# Antibody edits against the sigma factor 54 DNA-binding domain

The site posed a mixed chemical problem: acidic and basic side chains lay close to exposed backbone and a nonpolar stretch of proline, valine and leucine. A binder had to cover the nonpolar surface while finding partners for the polar groups around it. The target was a bacterial RNA polymerase sigma factor 54 DNA-binding domain-containing protein, and the binder was an antibody Fv.

Target sequence: MVNKDGDEISTIEIKKTLKLIIESEDKAKPLSDIELSENLSNKGYKVARRTVSKYREQLDIPVARLRKELQ

Starting design: VH: EVQLVQSGAEVKKPGESLKISCKGSGYSFTGVLIGWVRQMPGKGLEWMGDIYIGDLKTYYSEKFKVQVTISADKSISTAYLQWSSLKASDTAMYYCARSLSQSQLAFGYWGQGTLVTVSS VL: DIVMTQTPLSLSVTPGQPASISCRSSQSLLNDDLIEVLHWYLQKPGQSPQLLIYEASNRFEGVPDRFSGSGSGTDFTLKISRVEAEDVGVYYCMQQLEDPNTFGQGTKVEIK

The predicted pose of the binder on its target:
Amino acid sequence: MVNKDGDEISTIEIKKTLKLIIESEDKAKPLSDIELSENLSNKGYKVARRTVSKYREQLDIPVARLRKELQ
Amino acid sequence: EVQLVQSGAEVKKPGESLKISCKGSGYSFTGVLIGWVRQMPGKGLEWMGDIYIGDLKTYYSEKFKVQVTISADKSISTAYLQWSSLKASDTAMYYCARSLSQSQLAFGYWGQGTLVTVSS
Amino acid sequence: DIVMTQTPLSLSVTPGQPASISCRSSQSLLNDDLIEVLHWYLQKPGQSPQLLIYEASNRFEGVPDRFSGSGSGTDFTLKISRVEAEDVGVYYCMQQLEDPNTFGQGTKVEIK
């Protein structure tokens, strides 16, 4: 960890939360990055849509269209 | 520099099988979409399907779904387009293309094309 | 399937003059992230397609600023402020909102 510890620790925590939200989503209607940003905000993480996209890419998780499954 | 290099031109007879390849280089091996686009002689562009290299999930135009198989070898960033039984109507130029990123799926990087000629 | 209709299908332009190509989709191309999922490609004679504009208005790297894209919903426009000889080829719009992804018929641009 580096000092900006709050920023790096917060990023790790946000990415873990983001991954959990995506893992629990309805795959028939996957969450858009805007919706993911809203979900993170409801959990106390103020994260813009573009930052959600960046974190999602760093986690190797594709956009909603590519996560959609027939249920 | 991102490059997509496709396998060479093919001359085939109806009923034969074929597997053409698209090998990527000069980019991150994580999280890209590779698409296949057909161009029949003198015609426009036609999307056939995609593969996401991360999880290897494939997406097909219904027109091509039973005609071809899209696959990839994730470890060498190579995608494949395969026919089990070619038809004369499969004569076309076939392009592969790679997305800009995991989030921007526009095809920004294109292979040189593979000309497939199927004639009796 | 989303039908993409380009007009005109052919365009003959005096060098240095502007050109404008219209692309109309059978349904809105706005996605749930409020992005217009419409792209423009140029296929020069004997070459692979190349990306010009992605997501309606974003110029791809290396594309001259004489190329611009605009529009929303179902109506999109590609403009070339001053056509050069190297701009000759077939221009395609493409929607990537849903499967199957679809291209317009193409607009052939020639120099007269």

All structures and changes in binding described here were computed, and none was measured. Residues are numbered sequentially along each chain, without an antibody numbering scheme.

## CDR-H2, CDR-L1 and the exposed backbone

The first variant had glutamine in place of heavy-chain Tyr59 and threonine in place of light-chain Asp33. The tyrosine had rested on target Leu66 and hydrogen-bonded to its backbone. The aspartate had touched target Ser32, Asp33, Ile34 and Arg49, bonding to the backbone of Asp33 and Ile34 despite the nearby like charge. Predicted affinity fell sharply. No reliable pose emerged, and either edit could have been responsible.

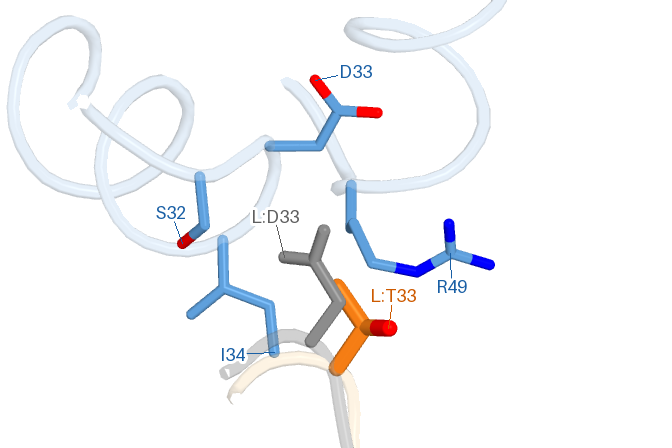
Threonine in place of light-chain Asp33 near target Ser32, Asp33, Ile34 and Arg49, with the old side chain gray, the new orange and target residues blue. Here and below, any dashes link polar atoms that lie close in one sampled model; the text follows the consensus of the predictions, so the two can differ.

Next came arginine in place of heavy-chain Lys57, which had bonded to the backbone of target Lys68, and threonine in place of heavy-chain Ser101, which had grazed target Glu57. This variant ranked higher, and both edits were carried forward. Arginine bonded to the backbone of target Leu66 as well as Lys68, while threonine made no lasting contact. The guanidinium group's ability to bridge backbone carbonyls may have helped, though neither edit was isolated.

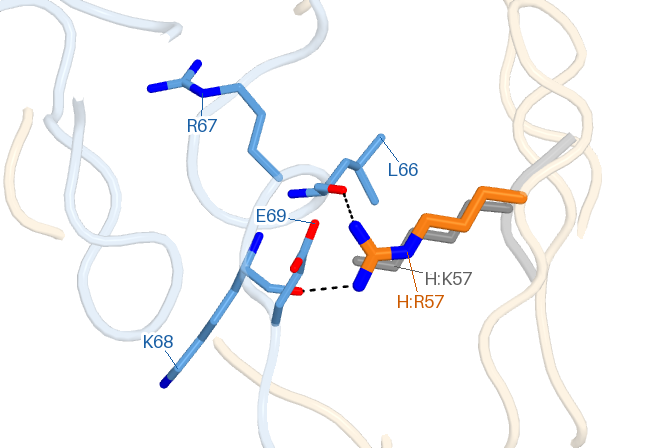
Arginine in place of heavy-chain Lys57, beside target Leu66 through Glu69.

Phenylalanine in place of light-chain Asp33, the partner of the target backbone, was paired with tryptophan in place of light-chain Glu98, which had brushed target Arg65. The predicted loss was large. The complex could not be modelled with confidence; a phenyl ring cannot replace aspartate's hydrogen bonds, but the bulky tryptophan may also have interfered.

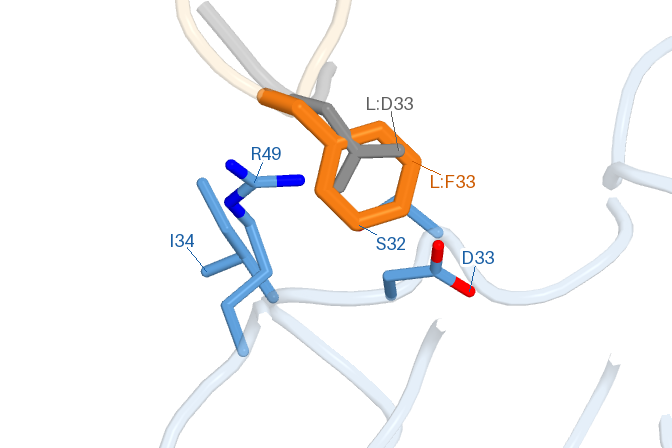
Phenylalanine in place of light-chain Asp33, overlaid on the earlier pose near target Asp33, Ile34 and Arg49.

Another variant put tryptophan in place of heavy-chain Tyr59, against target Leu66, and glutamine in place of light-chain Asp33, against the backbone of target Asp33 and Ile34. It ranked far below the best design so far and gave no dependable pose. Both replacements can form hydrogen bonds, so geometry may have mattered at one or both positions.

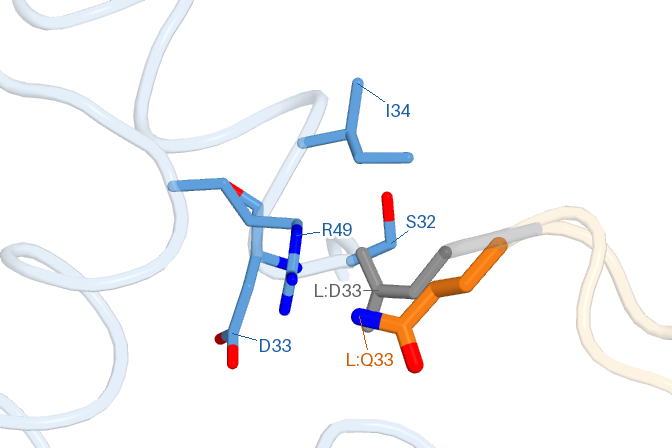
Glutamine in place of light-chain Asp33, near target Ser32, Asp33, Ile34 and Arg49.

## CDR-H3 and the surface around target Pro62

Asparagine in place of heavy-chain Gln102, which had leaned on target Glu57, came with leucine in place of light-chain Val37, which had no regular target contact. The ranking hardly moved, and neither edit was kept. Asparagine still touched Glu57, and its backbone bonded to that of target Val63, without evident net benefit. Leucine did not engage the target.

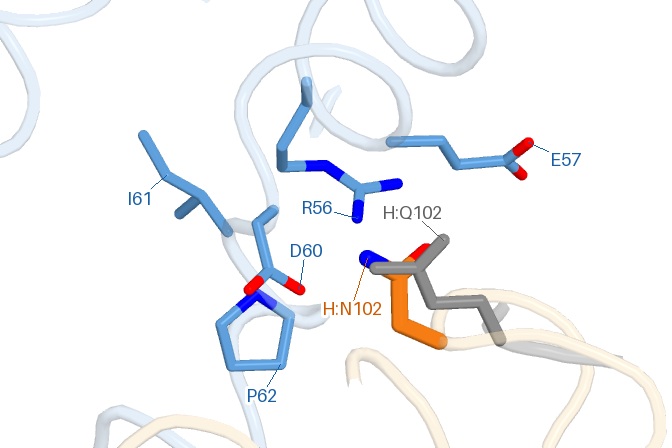
Asparagine in place of heavy-chain Gln102, near target Glu57, Asp60 and Pro62.

Tyrosine in place of heavy-chain Gln102 and glutamine in place of heavy-chain Leu105 altered, respectively, the contact with target Glu57 and the cover over target Val63 and Leu66. The modelled interaction became much weaker, and the pose was uncertain. An amide against nonpolar side chains was a plausible cause, as was crowding by the ring.

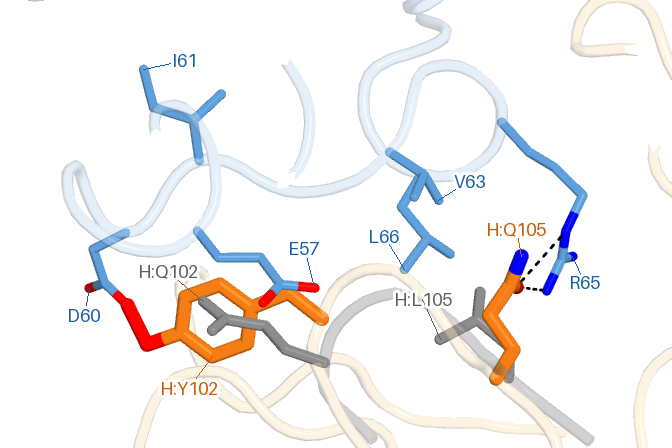
Tyrosine and glutamine in place of heavy-chain Gln102 and Leu105, near target Glu57, Val63 and Leu66.

Asparagine in place of heavy-chain Gln102, beside target Glu57, was tried again with threonine in place of the noncontacting light-chain Val37. Predicted affinity stayed about level, so the best design so far stood. Asparagine touched target Glu57 and Pro62 and made the backbone bond to Val63, while threonine stayed out of contact. Heavy-chain Tyr52 slipped off target Leu66, perhaps offsetting the additions.

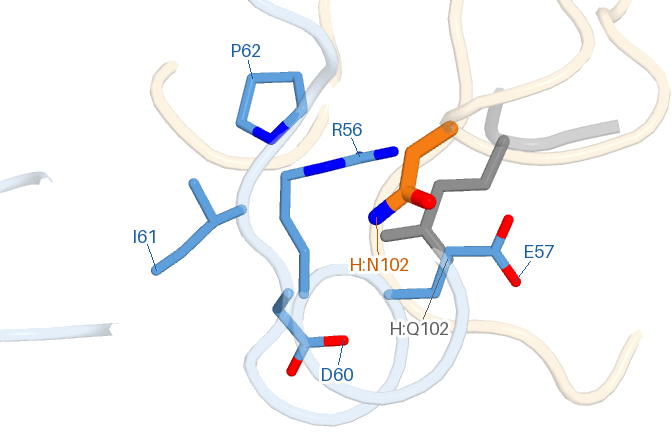
Asparagine in place of heavy-chain Gln102, with target Glu57, Ile61 and Pro62.

Aspartate in place of heavy-chain Tyr52, whose ring had covered target Pro62 and Leu66, accompanied serine in place of the backbone-binding light-chain Asp33. The variant was far inferior by the score. With no trustworthy pose, the cause remained open: charge may have suited the nonpolar patch poorly, or serine may have lacked reach.

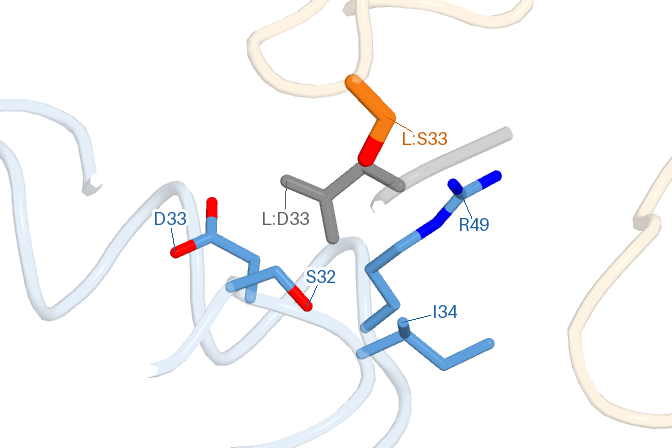
Serine in place of light-chain Asp33, near target Ser32, Asp33, Ile34 and Arg49.

Methionine in place of heavy-chain Gln102 was combined with threonine in place of heavy-chain Ser103. The glutamine had touched target Glu57, and the serine had hydrogen-bonded to target Arg56 and Glu57. Predicted affinity rose, making this the best design so far. Methionine lay along target Glu57, Asp60, Ile61 and Pro62, with a backbone bond to Val63. Threonine kept serine's bonds and also touched Val63. Added nonpolar contact with the hydroxyl preserved probably explained the pair's advantage.

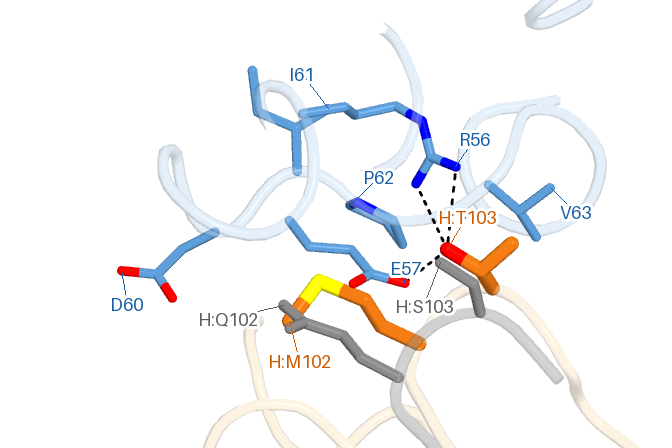
Methionine and threonine in place of heavy-chain Gln102 and Ser103, near target Arg56, Glu57, Pro62 and Val63.

## The nonpolar patch and its neighbouring loops

Glycine in place of heavy-chain Leu33 and arginine in place of heavy-chain Tyr52 changed residues that had both touched target Leu66, with the tyrosine also on Pro62. The variant ranked lower. Arginine reached Pro62, but neither new residue held Leu66. Heavy-chain Met102 also lost its bond to target Val63, and heavy-chain Leu105 its contact there, suggesting that the disturbance spread into CDR-H3.

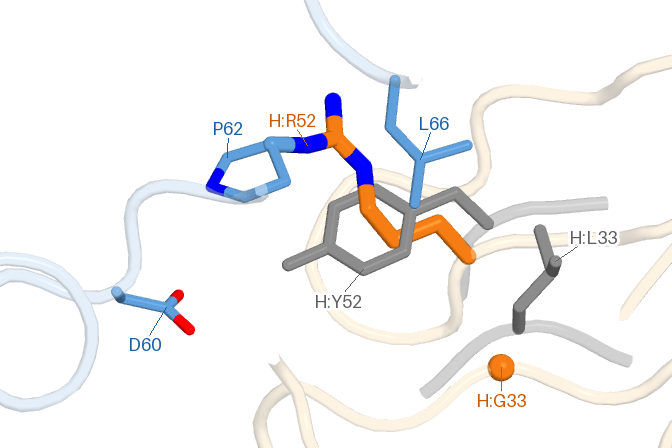
Arginine and glycine in place of heavy-chain Tyr52 and Leu33, near target Asp60, Pro62 and Leu66.

Phenylalanine in place of heavy-chain Tyr52, over target Pro62 and Leu66, was joined by aspartate in place of light-chain Leu97, at the fringe of target Arg65. There was no clear predicted gain or loss, and the edits were set aside. Phenylalanine preserved the ring contacts and aspartate stayed peripheral, suggesting that the tyrosine hydroxyl was dispensable.

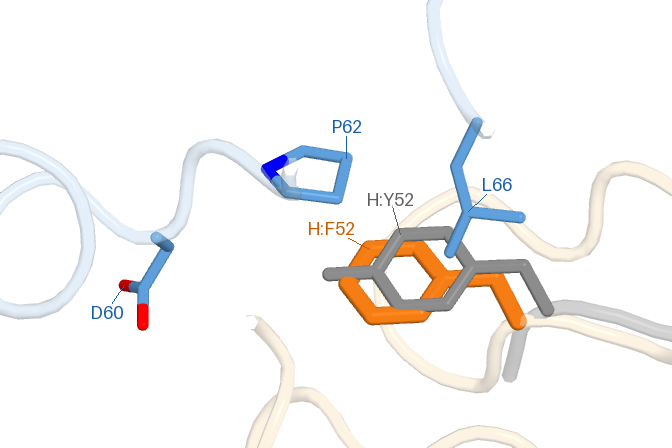
Phenylalanine in place of heavy-chain Tyr52, near target Asp60, Pro62 and Leu66.

The next variant carried valine in place of heavy-chain Tyr52, on that same patch, and tyrosine in place of heavy-chain Thr103, which had engaged target Arg56, Glu57 and Val63. Predicted affinity dropped steeply, and no convincing pose was found. Valine may have been too short, or tyrosine too large for threonine's space.

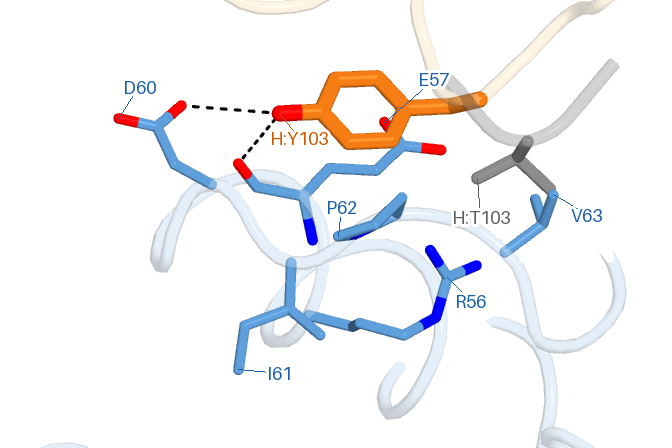
Tyrosine in place of heavy-chain Thr103, near target Arg56, Glu57 and Val63.

Asparagine in place of heavy-chain Met102, which had spanned target Glu57 and Asp60 through Pro62, came with asparagine in place of light-chain Gln96, which had skimmed target Arg65. The variant ranked about equal and was not adopted. Heavy-chain Asn102 retained Glu57, Pro62 and the Val63 backbone bond, while light-chain Asn96 bonded to Arg65 through its own backbone. New bonds from heavy-chain Thr30 and Tyr52 to target Asp60 may have compensated for reduced packing.

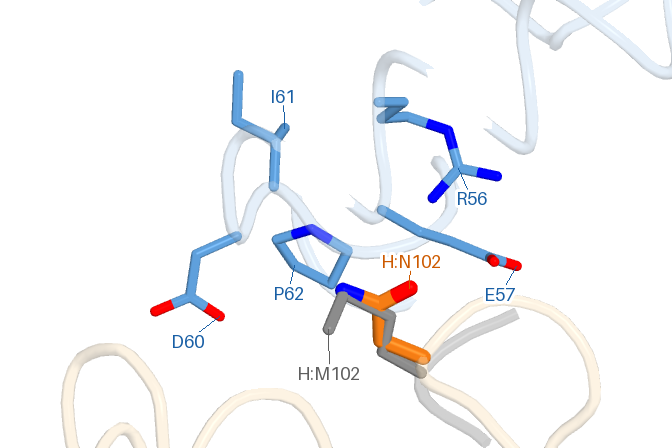
Asparagine in place of heavy-chain Met102, near target Glu57, Asp60, Ile61 and Pro62.

## CDR-L3 and target Arg65

Valine in place of light-chain Asp99 was paired with serine in place of light-chain Asn101. The aspartate had formed a salt bridge with target Arg65, and the asparagine a hydrogen bond. The modelled interaction grew stronger, and both edits were kept. Serine maintained the hydrogen bond, while valine and heavy-chain Tyr59 both met target Leu70, and the backbone of light-chain Gln96 bonded to Arg65. Together these contacts apparently outweighed the salt bridge, perhaps because heavy-chain Asp50 already supplied a countercharge.

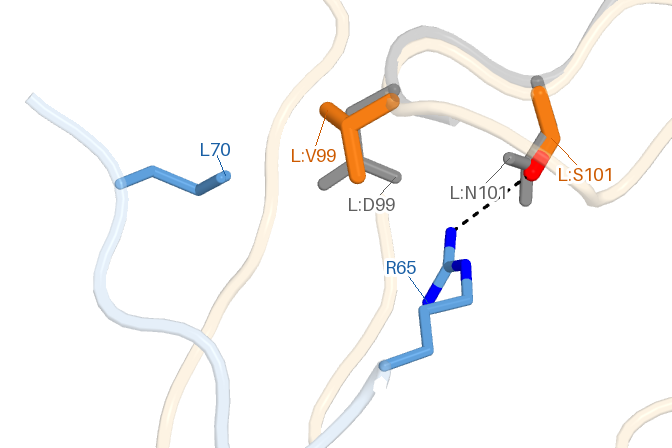
Valine and serine in place of light-chain Asp99 and Asn101, near target Arg65 and Leu70.

## CDR-H3 and the helix bearing target Glu57

Isoleucine in place of heavy-chain Leu33, on target Leu66, accompanied leucine in place of heavy-chain Thr103, which had bonded to target Arg56 and Glu57 and touched Val63. A large predicted loss followed. Isoleucine still met Leu66, but leucine lay against target Ser53 and Glu57 without hydrogen bonds. Heavy-chain Met102 lost its backbone bond, and light-chain Val99 left target Leu70. The missing hydroxyl seemed the likeliest cause, though it was not tested alone.

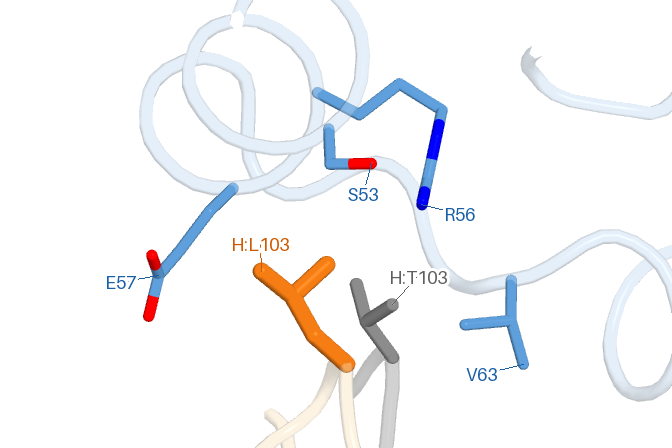
Leucine in place of heavy-chain Thr103, near target Ser53, Arg56, Glu57 and Val63.

Asparagine in place of heavy-chain Met102 and serine in place of heavy-chain Thr103 changed the pair that had covered target Arg56, Glu57 and Asp60 through Val63. This variant ranked far lower. The hydrogen bonds survived, but the pair's packing against Asp60, Ile61 and Val63 disappeared, as did the contacts with target Leu70. Since asparagine had been tolerated earlier, threonine's methyl group may have mattered, although the surrounding designs differed.

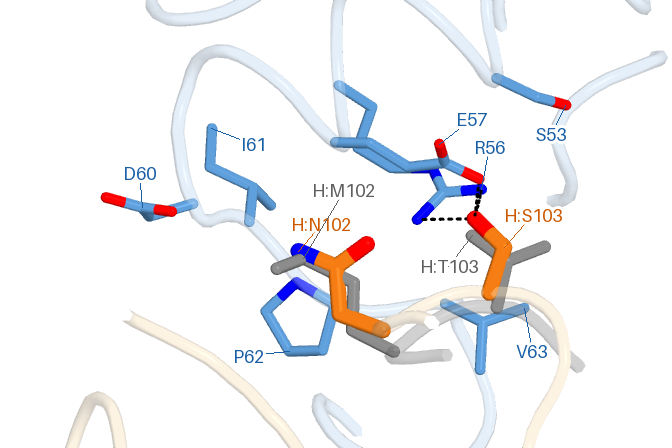
Asparagine and serine in place of heavy-chain Met102 and Thr103, near target Arg56, Glu57, Pro62 and Val63.

## CDR-L1 and the heavy-chain contacts at target Pro62

Valine in place of heavy-chain Tyr52, on target Pro62 and Leu66, was combined with tyrosine in place of light-chain Asp33, which by now bonded to target Ser32 as well as the adjacent backbone. The modelled interaction weakened greatly. No pose was reliable enough to interpret, and disruption at either patch could have accounted for the result.

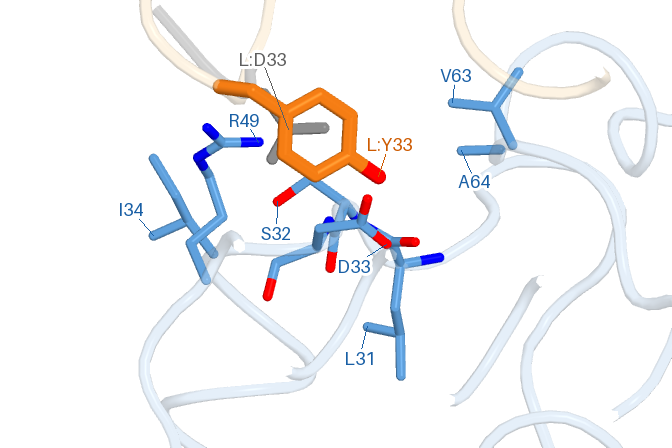
Tyrosine in place of light-chain Asp33, overlaid on the earlier pose near target Ser32, Asp33, Ile34 and Arg49.

Lysine in place of heavy-chain Met102, which had touched target Glu57 and Asp60 through Pro62, came with glutamine in place of light-chain Asp33, bonded to target Ser32 through Ile34. By the score, the variant was much inferior, and its pose was unresolved. Although both edits looked favorable by charge, loss of aspartate's hydrogen bonds or methionine's packing may have counted for more.

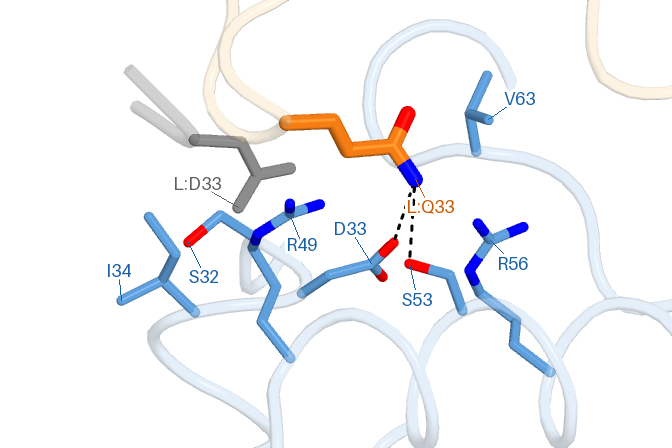
Glutamine in place of light-chain Asp33, with target Ser32, Asp33, Ile34 and Arg49.

## The whole interface

The overall best design carried heavy-chain Arg57, Thr101, Met102 and Thr103 with light-chain Val99 and Ser101. It ranked far higher than the start, and its interface was predicted with confidence.

Final design: VH: EVQLVQSGAEVKKPGESLKISCKGSGYSFTGVLIGWVRQMPGKGLEWMGDIYIGDLRTYYSEKFKVQVTISADKSISTAYLQWSSLKASDTAMYYCARSLTMTQLAFGYWGQGTLVTVSS VL: DIVMTQTPLSLSVTPGQPASISCRSSQSLLNDDLIEVLHWYLQKPGQSPQLLIYEASNRFEGVPDRFSGSGSGTDFTLKISRVEAEDVGVYYCMQQLEVPSTFGQGTKVEIK

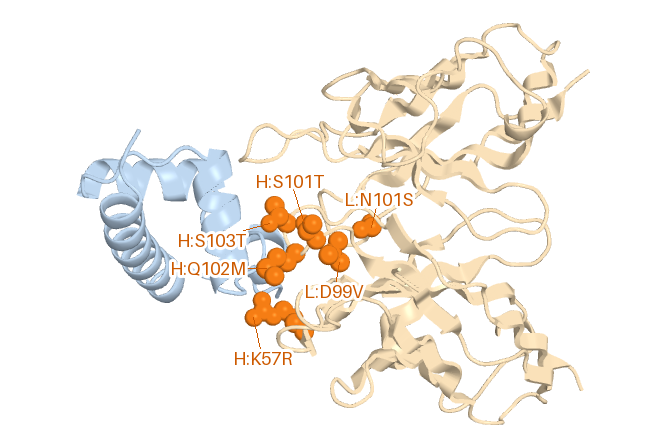
The final complex, with the target pale blue, the binder pale orange and side chains that differ from the start as orange spheres.

The predictions favored nonpolar cover over target Pro62, Val63, Leu66 and Leu70. This came from heavy-chain Leu33, Tyr59 and Leu105, an aromatic ring at heavy-chain position 52, and light-chain Val99. At heavy-chain position 103 they favored threonine, whose small side chain combined bonds to target Arg56 and Glu57 with contact on Val63. Methionine suited heavy-chain position 102, where asparagine was sometimes comparable.

Around that centre, the favored design met the target backbone with heavy-chain Arg57 and light-chain Asp33, and target Arg65 with heavy-chain Asp50 and a small polar residue at light-chain position 101. Every variant that replaced light-chain Asp33 showed a large predicted loss, always alongside another edit, so the predictions supported keeping it despite the neighbouring negative charge. With the same caution about paired edits, they argued against bulk at heavy-chain position 103, a polar residue at heavy-chain position 105, and removing the ring at heavy-chain position 52.